# Design review: a minibinder for a bacterial UBP-type domain-containing protein

Target sequence: MEDRHIPGISLAAAPSGTGCAECLSGDGPGWWLHLRRCAQCGHIGCCDSSPSQHASAHARTAGHPVIRSFEPGEDWFYELPTKKFFRGPRLPDPQSRPPEQPSPGPAGKVPADWREHIHR

Starting binder, 66 residues: LIEEIFRIYRSELRRIRSYRRDAGSPVSRRRFERARDDFLYRLIENFGFTKREAEEIFEELERLAQ

Folding the sequences together gives this model.
């Protein structure tokens, strides 16, 4: 598959924060395994293995179908409806992420038995 | 861990392998690539792998599906 320009990727949108916005605001158990960035608006949400799956919920409700990893050392984009990885633009700081993000997180909220509570 | 993943996804891995063997045309290659990307995404999201780790694991799983 050749590279494809995906509308709605914003280079200027700042990440909503350093963690899952909804988890940090009290929606759900309050912890995540990994984080994803909405490519269009910068929403940071928890991944589908996480208890709350906020990133994919945001993609559906906002109509923003492209996510990017928000994990150290990763730069992949994924278009959820077509199930395809693709190359996207490089995101500069602060749009990328802090280099020392805990996984799972945030510190102090992760149950000791968290591995029994991720989605598979 | 790889053996557990193979057990869970054995049929799908064999289907993906057959798509790779049949990938002599642009249509057949696109079918393989879609199935591979969907599987890689599930490895990342269901087991918490990085994309690089998922790619390495997928290569090993394909060898097991022979």
């Amino acid at each position: 598959m050749e590279d494809r320009h995906i509308p709605g990727i914003s280079l200027a949108a700042a990440p909503s924060g350093t963690g899952c916005a909804e988890c940090l605001s009290g929606d759900g158990p309050g912890w995540w395994l990994h984080l994803r960035r909405c490519a269009q608006c910068g929403h940071i949400g928890c991944c589908d293995s996480s208890p709350s799956q906020h990133a994919s919920a945001h993609a559906r409700t906002a109509g923003h179908p492209v996510i990017r990893s928000f994990e150290p050392g990763e730069d992949w984009f994924y278009e959820l409806p077509t199930k395809k990885f693709f190359r996207g633009p490089r995101l500069p700081d602060p749009q990328s992420r802090p280099p020392e993000q805990p996984s799972p997180g945030p510190a102090g909220k992760v149950p000791a038995d968290w591995r029994e509570h991720i989605h598979r | 861990l790889i053996e557990e993943i193979f057990r869970i996804y054995r049929s799908e891995l064999r289907r993906i392998r057959s798509y790779r063997r049949d990938a002599g045309s642009p249509v057949s290659r696109r079918r393989f690539e879609r199935a591979r990307d969907d599987f890689l995404y599930r490895l990342i999201e269901n087991f918490g792998f990085t994309k690089r780790e998922a790619e390495e694991i997928f290569e090993e799983l394909e060898r097991l599906a022979q």

The site combines a hydrophobic patch on and beside the target's strands (Ile67, Trp76, Tyr78, Leu80 and Phe85) with a polar region around Arg36, Asp48 and Ser49. The starting binder meets it mainly through helix 2, placing Tyr41 on the patch and Glu45 in the polar region.

All structures and effects on binding described here come from a structure prediction model, not from laboratory tests. Each mutant is built on and compared with the parent sequence, meaning the best design so far, and replacements are always in the binder.

## Helix 2 and the surface around target Phe85

The first mutant is Asp37→Asn/Asn46→His. Binder Asp37 rests on target Phe85 and hydrogen-bonds to its backbone, while Asn46 lies against target Arg120. Predicted binding is essentially unchanged, and the parent sequence stays. Asn37 still touches Phe85 but bonds to the backbone of target Lys83 instead, and His46 forms hydrogen bonds with target Ser49, His119 and Arg120. These extra bonds bring no net gain, perhaps because they only replace bonds to water.

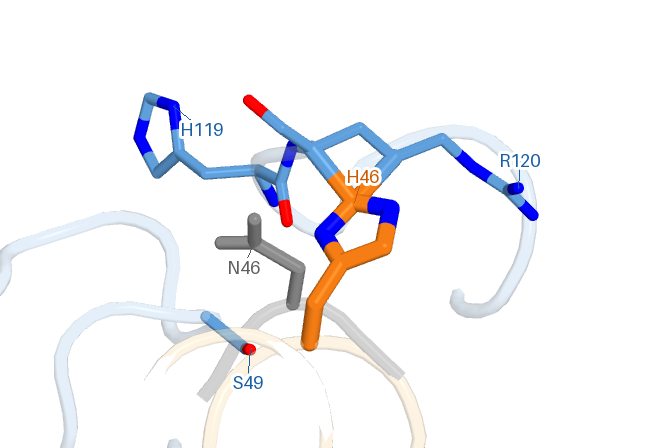
Asn46→His, with the old side chain in gray, the new one in orange, and target Ser49, His119 and Arg120 in blue. Here and below, any dashes link polar atoms that lie close in one sampled model; some don't hold up in repeat predictions, and the text doesn't count them.

Asp37→Ser/Ile44→Gln changes two helix 2 residues that both lean on target Phe85. The mutant is predicted to bind far more weakly and is dropped. It has no reliable placement on the target, so its contacts are unknown. Serine may be too short to reach the strand backbone, and glutamine may be too polar beside the ring, but their effects cannot be separated.

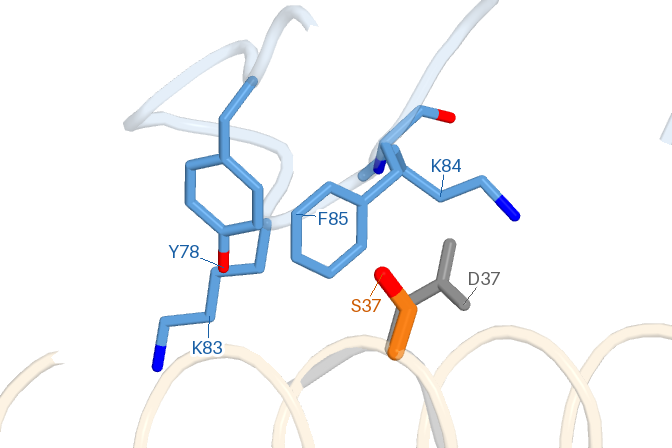
Asp37→Ser, overlaid on the parent's pose, near target Tyr78, Lys83, Lys84 and Phe85.

In Tyr41→Ala/Lys51→Asn, the outgoing tyrosine sits among target Ile67, Tyr78, Leu80 and Phe85, and the lysine, in helix 3, lies across target Trp76 and Phe85. This pair is far inferior by the score and is not kept. No convincing complex emerges. Both new side chains are shorter, which probably leaves much of the hydrophobic patch uncovered.

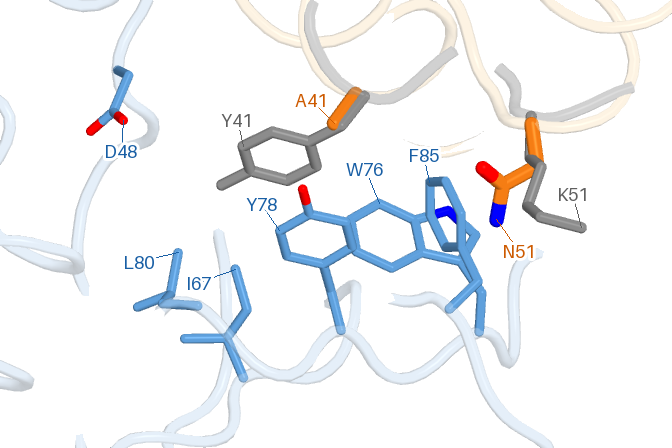
Tyr41→Ala/Lys51→Asn, superposed on the parent's pose, with target Ile67, Trp76, Tyr78, Leu80 and Phe85.

## The junction of helices 2 and 3

Ile44→Leu/Thr50→Arg alters a helix residue touching target Phe85 and a loop residue that only grazes target Glu74. Predicted binding is stronger, and this mutant becomes the parent sequence. Leu44 contacts target Trp76 as well as Phe85, and its backbone bonds to target Ser49. Arg50 forms a salt bridge with Glu74, lies against target His34 and bonds to the backbone of target Pro72. The backbone of binder Lys51 also gains a bond to Glu74. Better hydrophobic fit, the new charge pair, or both could account for the gain.

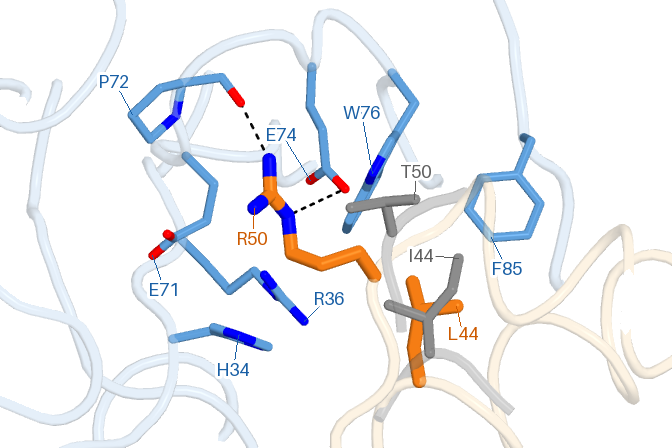
Ile44→Leu/Thr50→Arg with target His34, Pro72, Glu74, Trp76 and Phe85.

Next comes Glu45→Phe/Asn46→Gln. Binder Glu45 forms a salt bridge with target Arg36 and hydrogen bonds with target Ser49 and the Asp48 backbone, while Asn46 touches target Arg120. The change is predicted to be very harmful and is discarded. The binder's position becomes uncertain, plausibly because a bulky, uncharged ring cannot replace the carboxylate's interactions, although Gln46 may contribute.

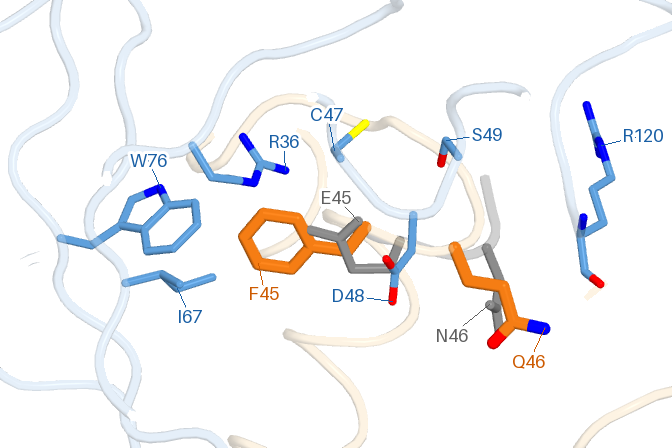
Glu45→Phe/Asn46→Gln, overlaid on the parent's pose, with target Arg36, Asp48, Ser49 and Arg120.

Lys51→Phe replaces only the lysine that lies over target Trp76 and Phe85 and bonds through its backbone to target Glu74. The mutant is predicted to bind more tightly, so Phe51 joins Leu44 and Arg50 in the parent sequence. Its partners are the same as before, and the contacts alone do not explain the gain. A phenyl ring likely suits two aromatic neighbors better than a flexible, charged chain does.

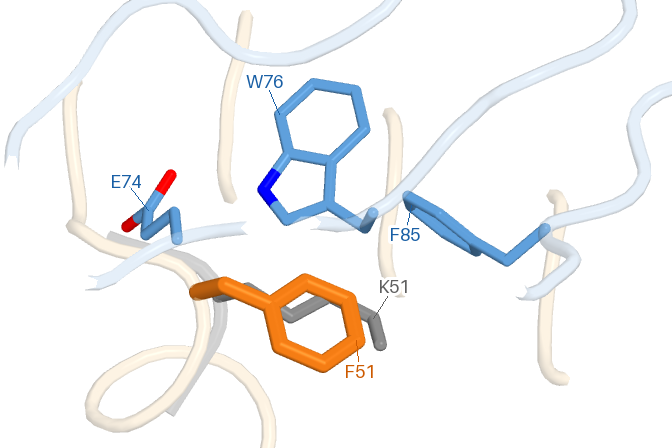
Lys51→Phe beside target Glu74, Trp76 and Phe85.

Glu45→Gln keeps the shape but removes the charge of the residue that pairs with target Arg36 and sits near the like-charged target Asp48. Predicted binding is much weaker, and glutamate stays. Gln45 retains hydrogen bonds to Ser49 and the Asp48 backbone, but the salt bridge and a backbone-to-backbone bond with Ser49 disappear. Pairing with Arg36 appears to be worth more than any relief from repulsion by Asp48.

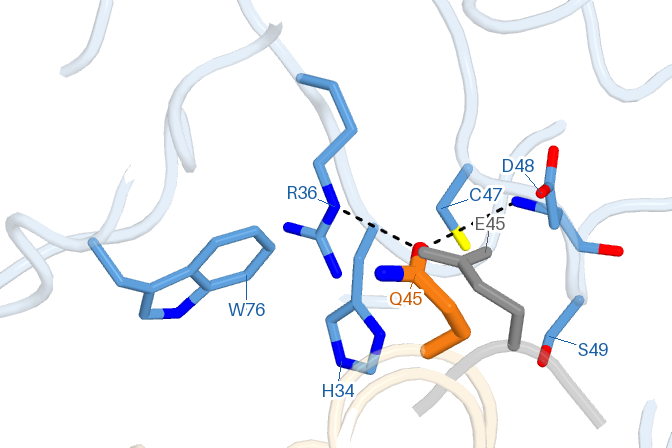
Glu45→Gln with target His34, Arg36, Asp48 and Ser49.

Glu45→Leu puts an aliphatic side chain at the same spot, among target Arg36, Asp48 and Ser49. By the score it is far inferior, and it is set aside. No dependable bound arrangement is found. Leucine offers neither charge nor side-chain hydrogen bonds, so the result fits a need for carboxylate here.

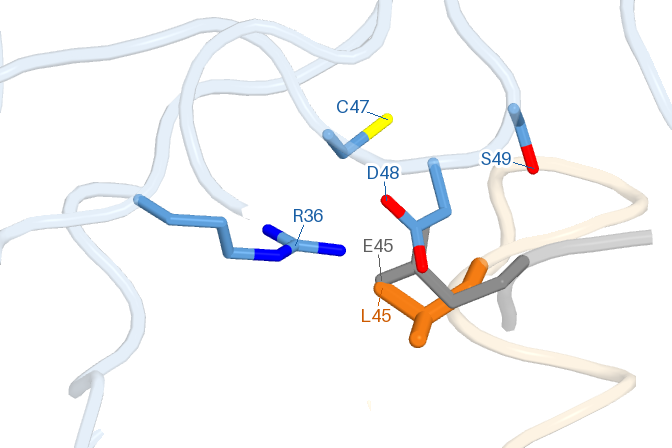
Glu45→Leu with target Arg36, Cys47, Asp48 and Ser49.

## The rim and the polar region

Glu4→Gly/Phe49→Asp involves a helix 1 residue with no lasting target contact and a loop residue that just brushes target His34. The pair is predicted to bind far more weakly and is not carried forward. The model cannot settle on a complex, which the sparse original contacts do not explain. Glycine may destabilize helix 1, or binder Phe49 may help hold its own loop in shape.

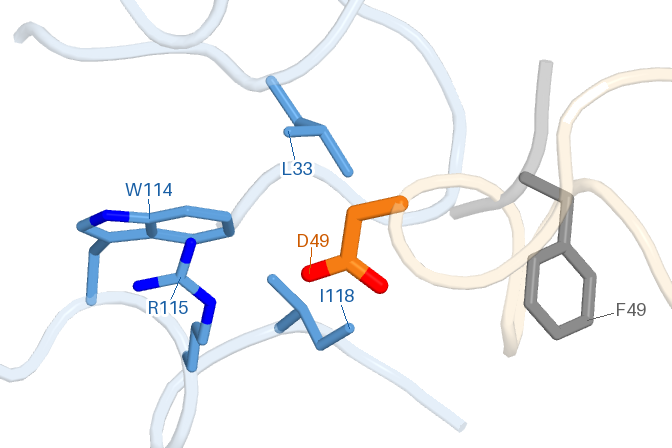
Phe49→Asp, superposed on the parent's pose, near target Leu33, Trp114, Arg115 and Ile118.

Arg34→Ser shortens a helix 2 side chain in marginal contact with target Thr82 and Lys83. It is predicted to be harmless but no improvement, so the parent sequence is unchanged. Ser34 only skims target Lys84, suggesting that this position adds little to the interface.

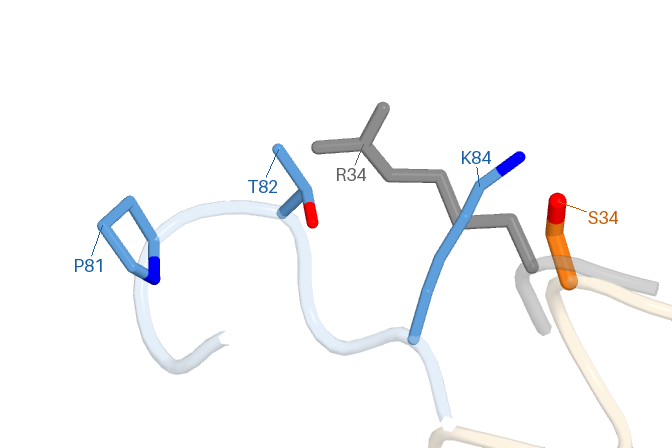
Arg34→Ser near target Pro81, Thr82 and Lys84.

Glu45→Phe/Phe47→Ser exchanges the partner of target Arg36 together with a ring that rests on target Arg120. Predicted binding is far weaker, and neither replacement is kept. The mutant lacks a trustworthy docked structure. Losing Glu45 could be enough, given the single replacements there, so little can be concluded about Ser47.

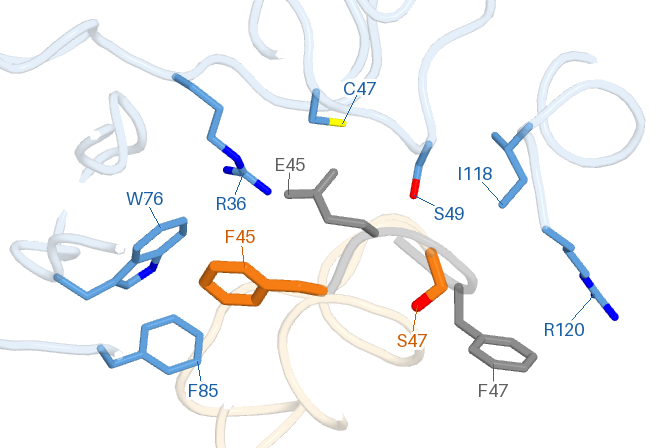
Glu45→Phe/Phe47→Ser, overlaid on the parent's pose, with target Arg36, Ser49, Ile118 and Arg120.

## The strand backbone and the hydrophobic patch

Asp37→Leu replaces the residue that now touches target Lys84 and Phe85 and bonds to the Phe85 backbone. It is predicted to be strongly harmful, and aspartate remains. Leu37 still meets Phe85 but cannot make the hydrogen bond. Nearby, binder Asp38, Leu40 and Tyr41 lose contact with target Lys83, Phe85 and Ile67, respectively. A polar group that reaches the strand backbone may keep helix 2 aligned, which would also fit the earlier asparagine and serine mutants.

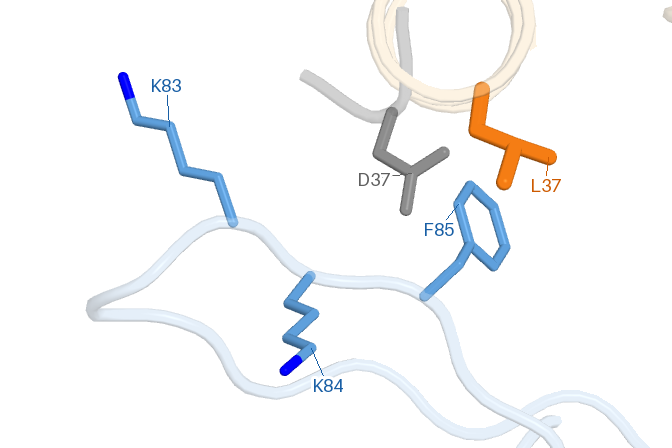
Asp37→Leu beside target Lys83, Lys84 and Phe85.

Tyr41→Val/Glu45→Leu changes both the ring on the target's hydrophobic patch and the carboxylate at target Arg36. The mutant is far inferior by the score and goes no further. Its binding mode is unresolved. Since Leu45 alone causes a large predicted loss, the cost of valine is unknown.

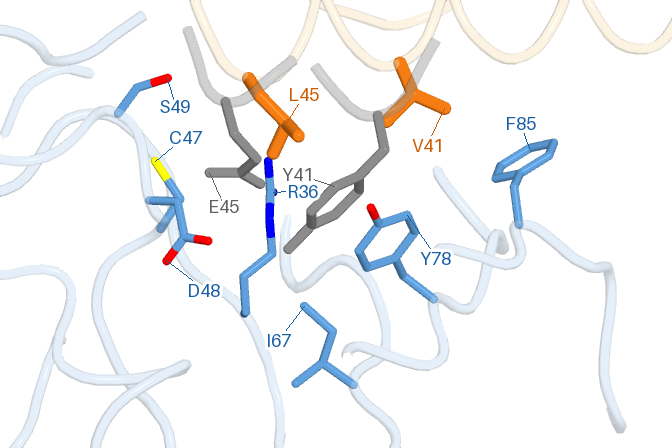
Tyr41→Val/Glu45→Leu with target Arg36, Asp48, Ile67, Tyr78 and Phe85.

In Arg34→Ile/Tyr41→Leu, the arginine lightly touches target Thr82 and Lys83, and the tyrosine contacts target Ile67, Tyr78, Leu80 and Phe85. This mutant is predicted to bind much more weakly, leaving the parent sequence in place. Ile34 keeps the same faint contacts. Leu41 meets target Trp76, Tyr78 and Phe85 but no longer reaches Ile67 or Leu80, and the backbones of binder Leu44 and Gly48 lose their bonds to target Ser49. Because position 34 tolerates serine, the missing ring is the likelier cause.

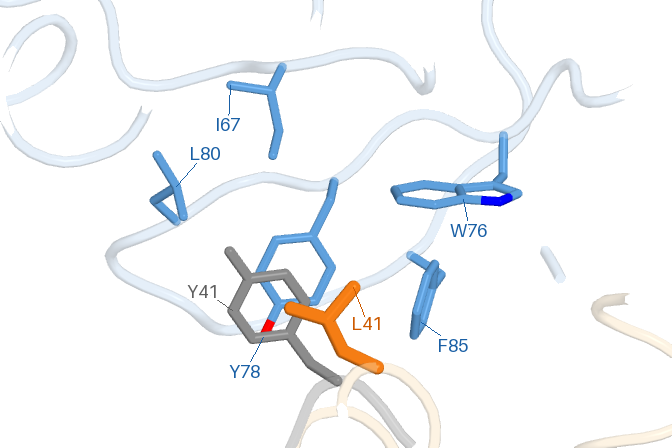
Tyr41→Leu with target Ile67, Trp76, Tyr78, Leu80 and Phe85.

Ser28→Asn/Tyr41→Phe alters a helix 2 residue without persistent target contact and takes the hydroxyl off the ring on the hydrophobic patch. Predicted binding is stronger, and both replacements enter the parent sequence. Phe41 keeps the tyrosine's partners and adds target Trp76, while Asn28 remains out of regular contact. A wholly nonpolar ring probably suits the patch better, though an indirect effect of Asn28 is not excluded.

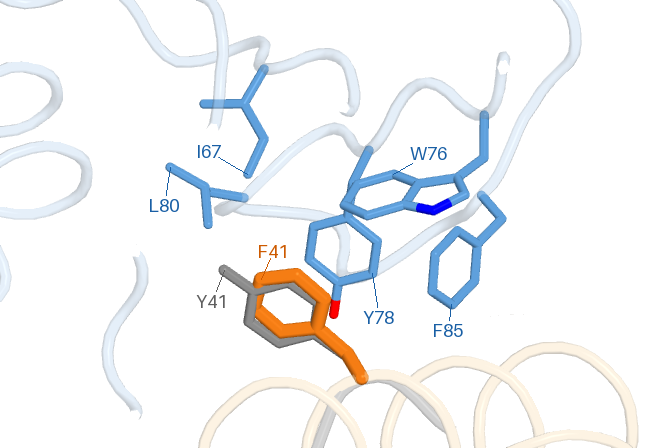
Tyr41→Phe with target Ile67, Trp76, Tyr78, Leu80 and Phe85.

Phe41→Ile/Gly48→Tyr replaces that ring and a loop glycine whose backbone bonds to target Ser49. The combination is predicted to be very harmful and is rejected. No credible placement is obtained. Isoleucine may cover too little of the patch, and tyrosine may crowd or distort the loop.

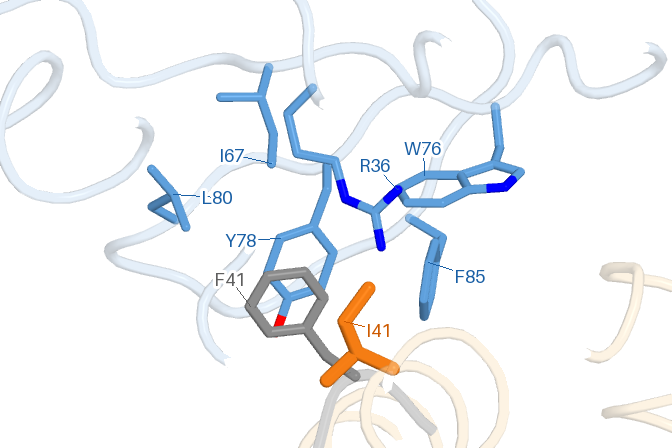
Phe41→Ile with target Ile67, Trp76, Tyr78, Leu80 and Phe85.

## The whole interface

The best design overall is: LIEEIFRIYRSELRRIRSYRRDAGSPVNRRRFERARDDFLFRLLENFGFRFREAEEIFEELERLAQ

It carries Ser28→Asn/Tyr41→Phe/Ile44→Leu/Thr50→Arg/Lys51→Phe. Its interface is modelled with confidence, and it is predicted to bind far more tightly than the starting binder.

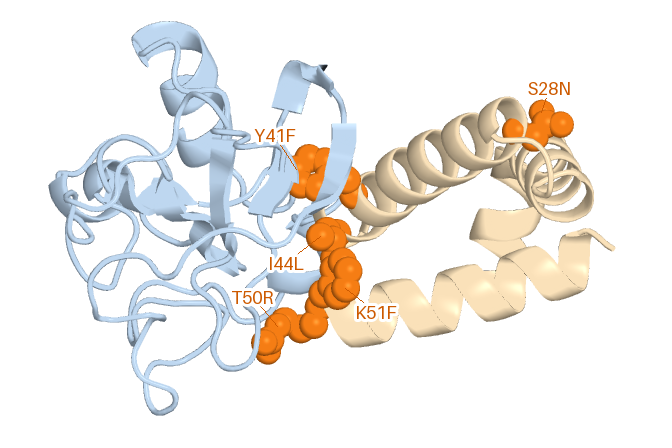
The final complex, with the target in pale blue, the binder in pale orange and the side chains that differ from the start as orange spheres.

The predictions favor a binder that covers the patch around target Trp76 and Phe85 with phenylalanines at positions 41 and 51 and leucine at 44. Around that core, they favor glutamate at 45 for target Arg36, arginine at 50 for target Glu74, and aspartate, or possibly asparagine, at 37 for the strand backbone. Single replacements support Asp37, Glu45 and Phe51, whereas the evidence for Phe41, Leu44 and Arg50 comes from pairs. Binder positions 34 and 46 appear to allow some variation.

The predictions argue against removing the charge at 45 or placing leucine at 37. Less directly, they disfavor non-aromatic residues at 41 and suggest caution with the binder's Gly48 and Phe49, which may shape the loop that presents Arg50.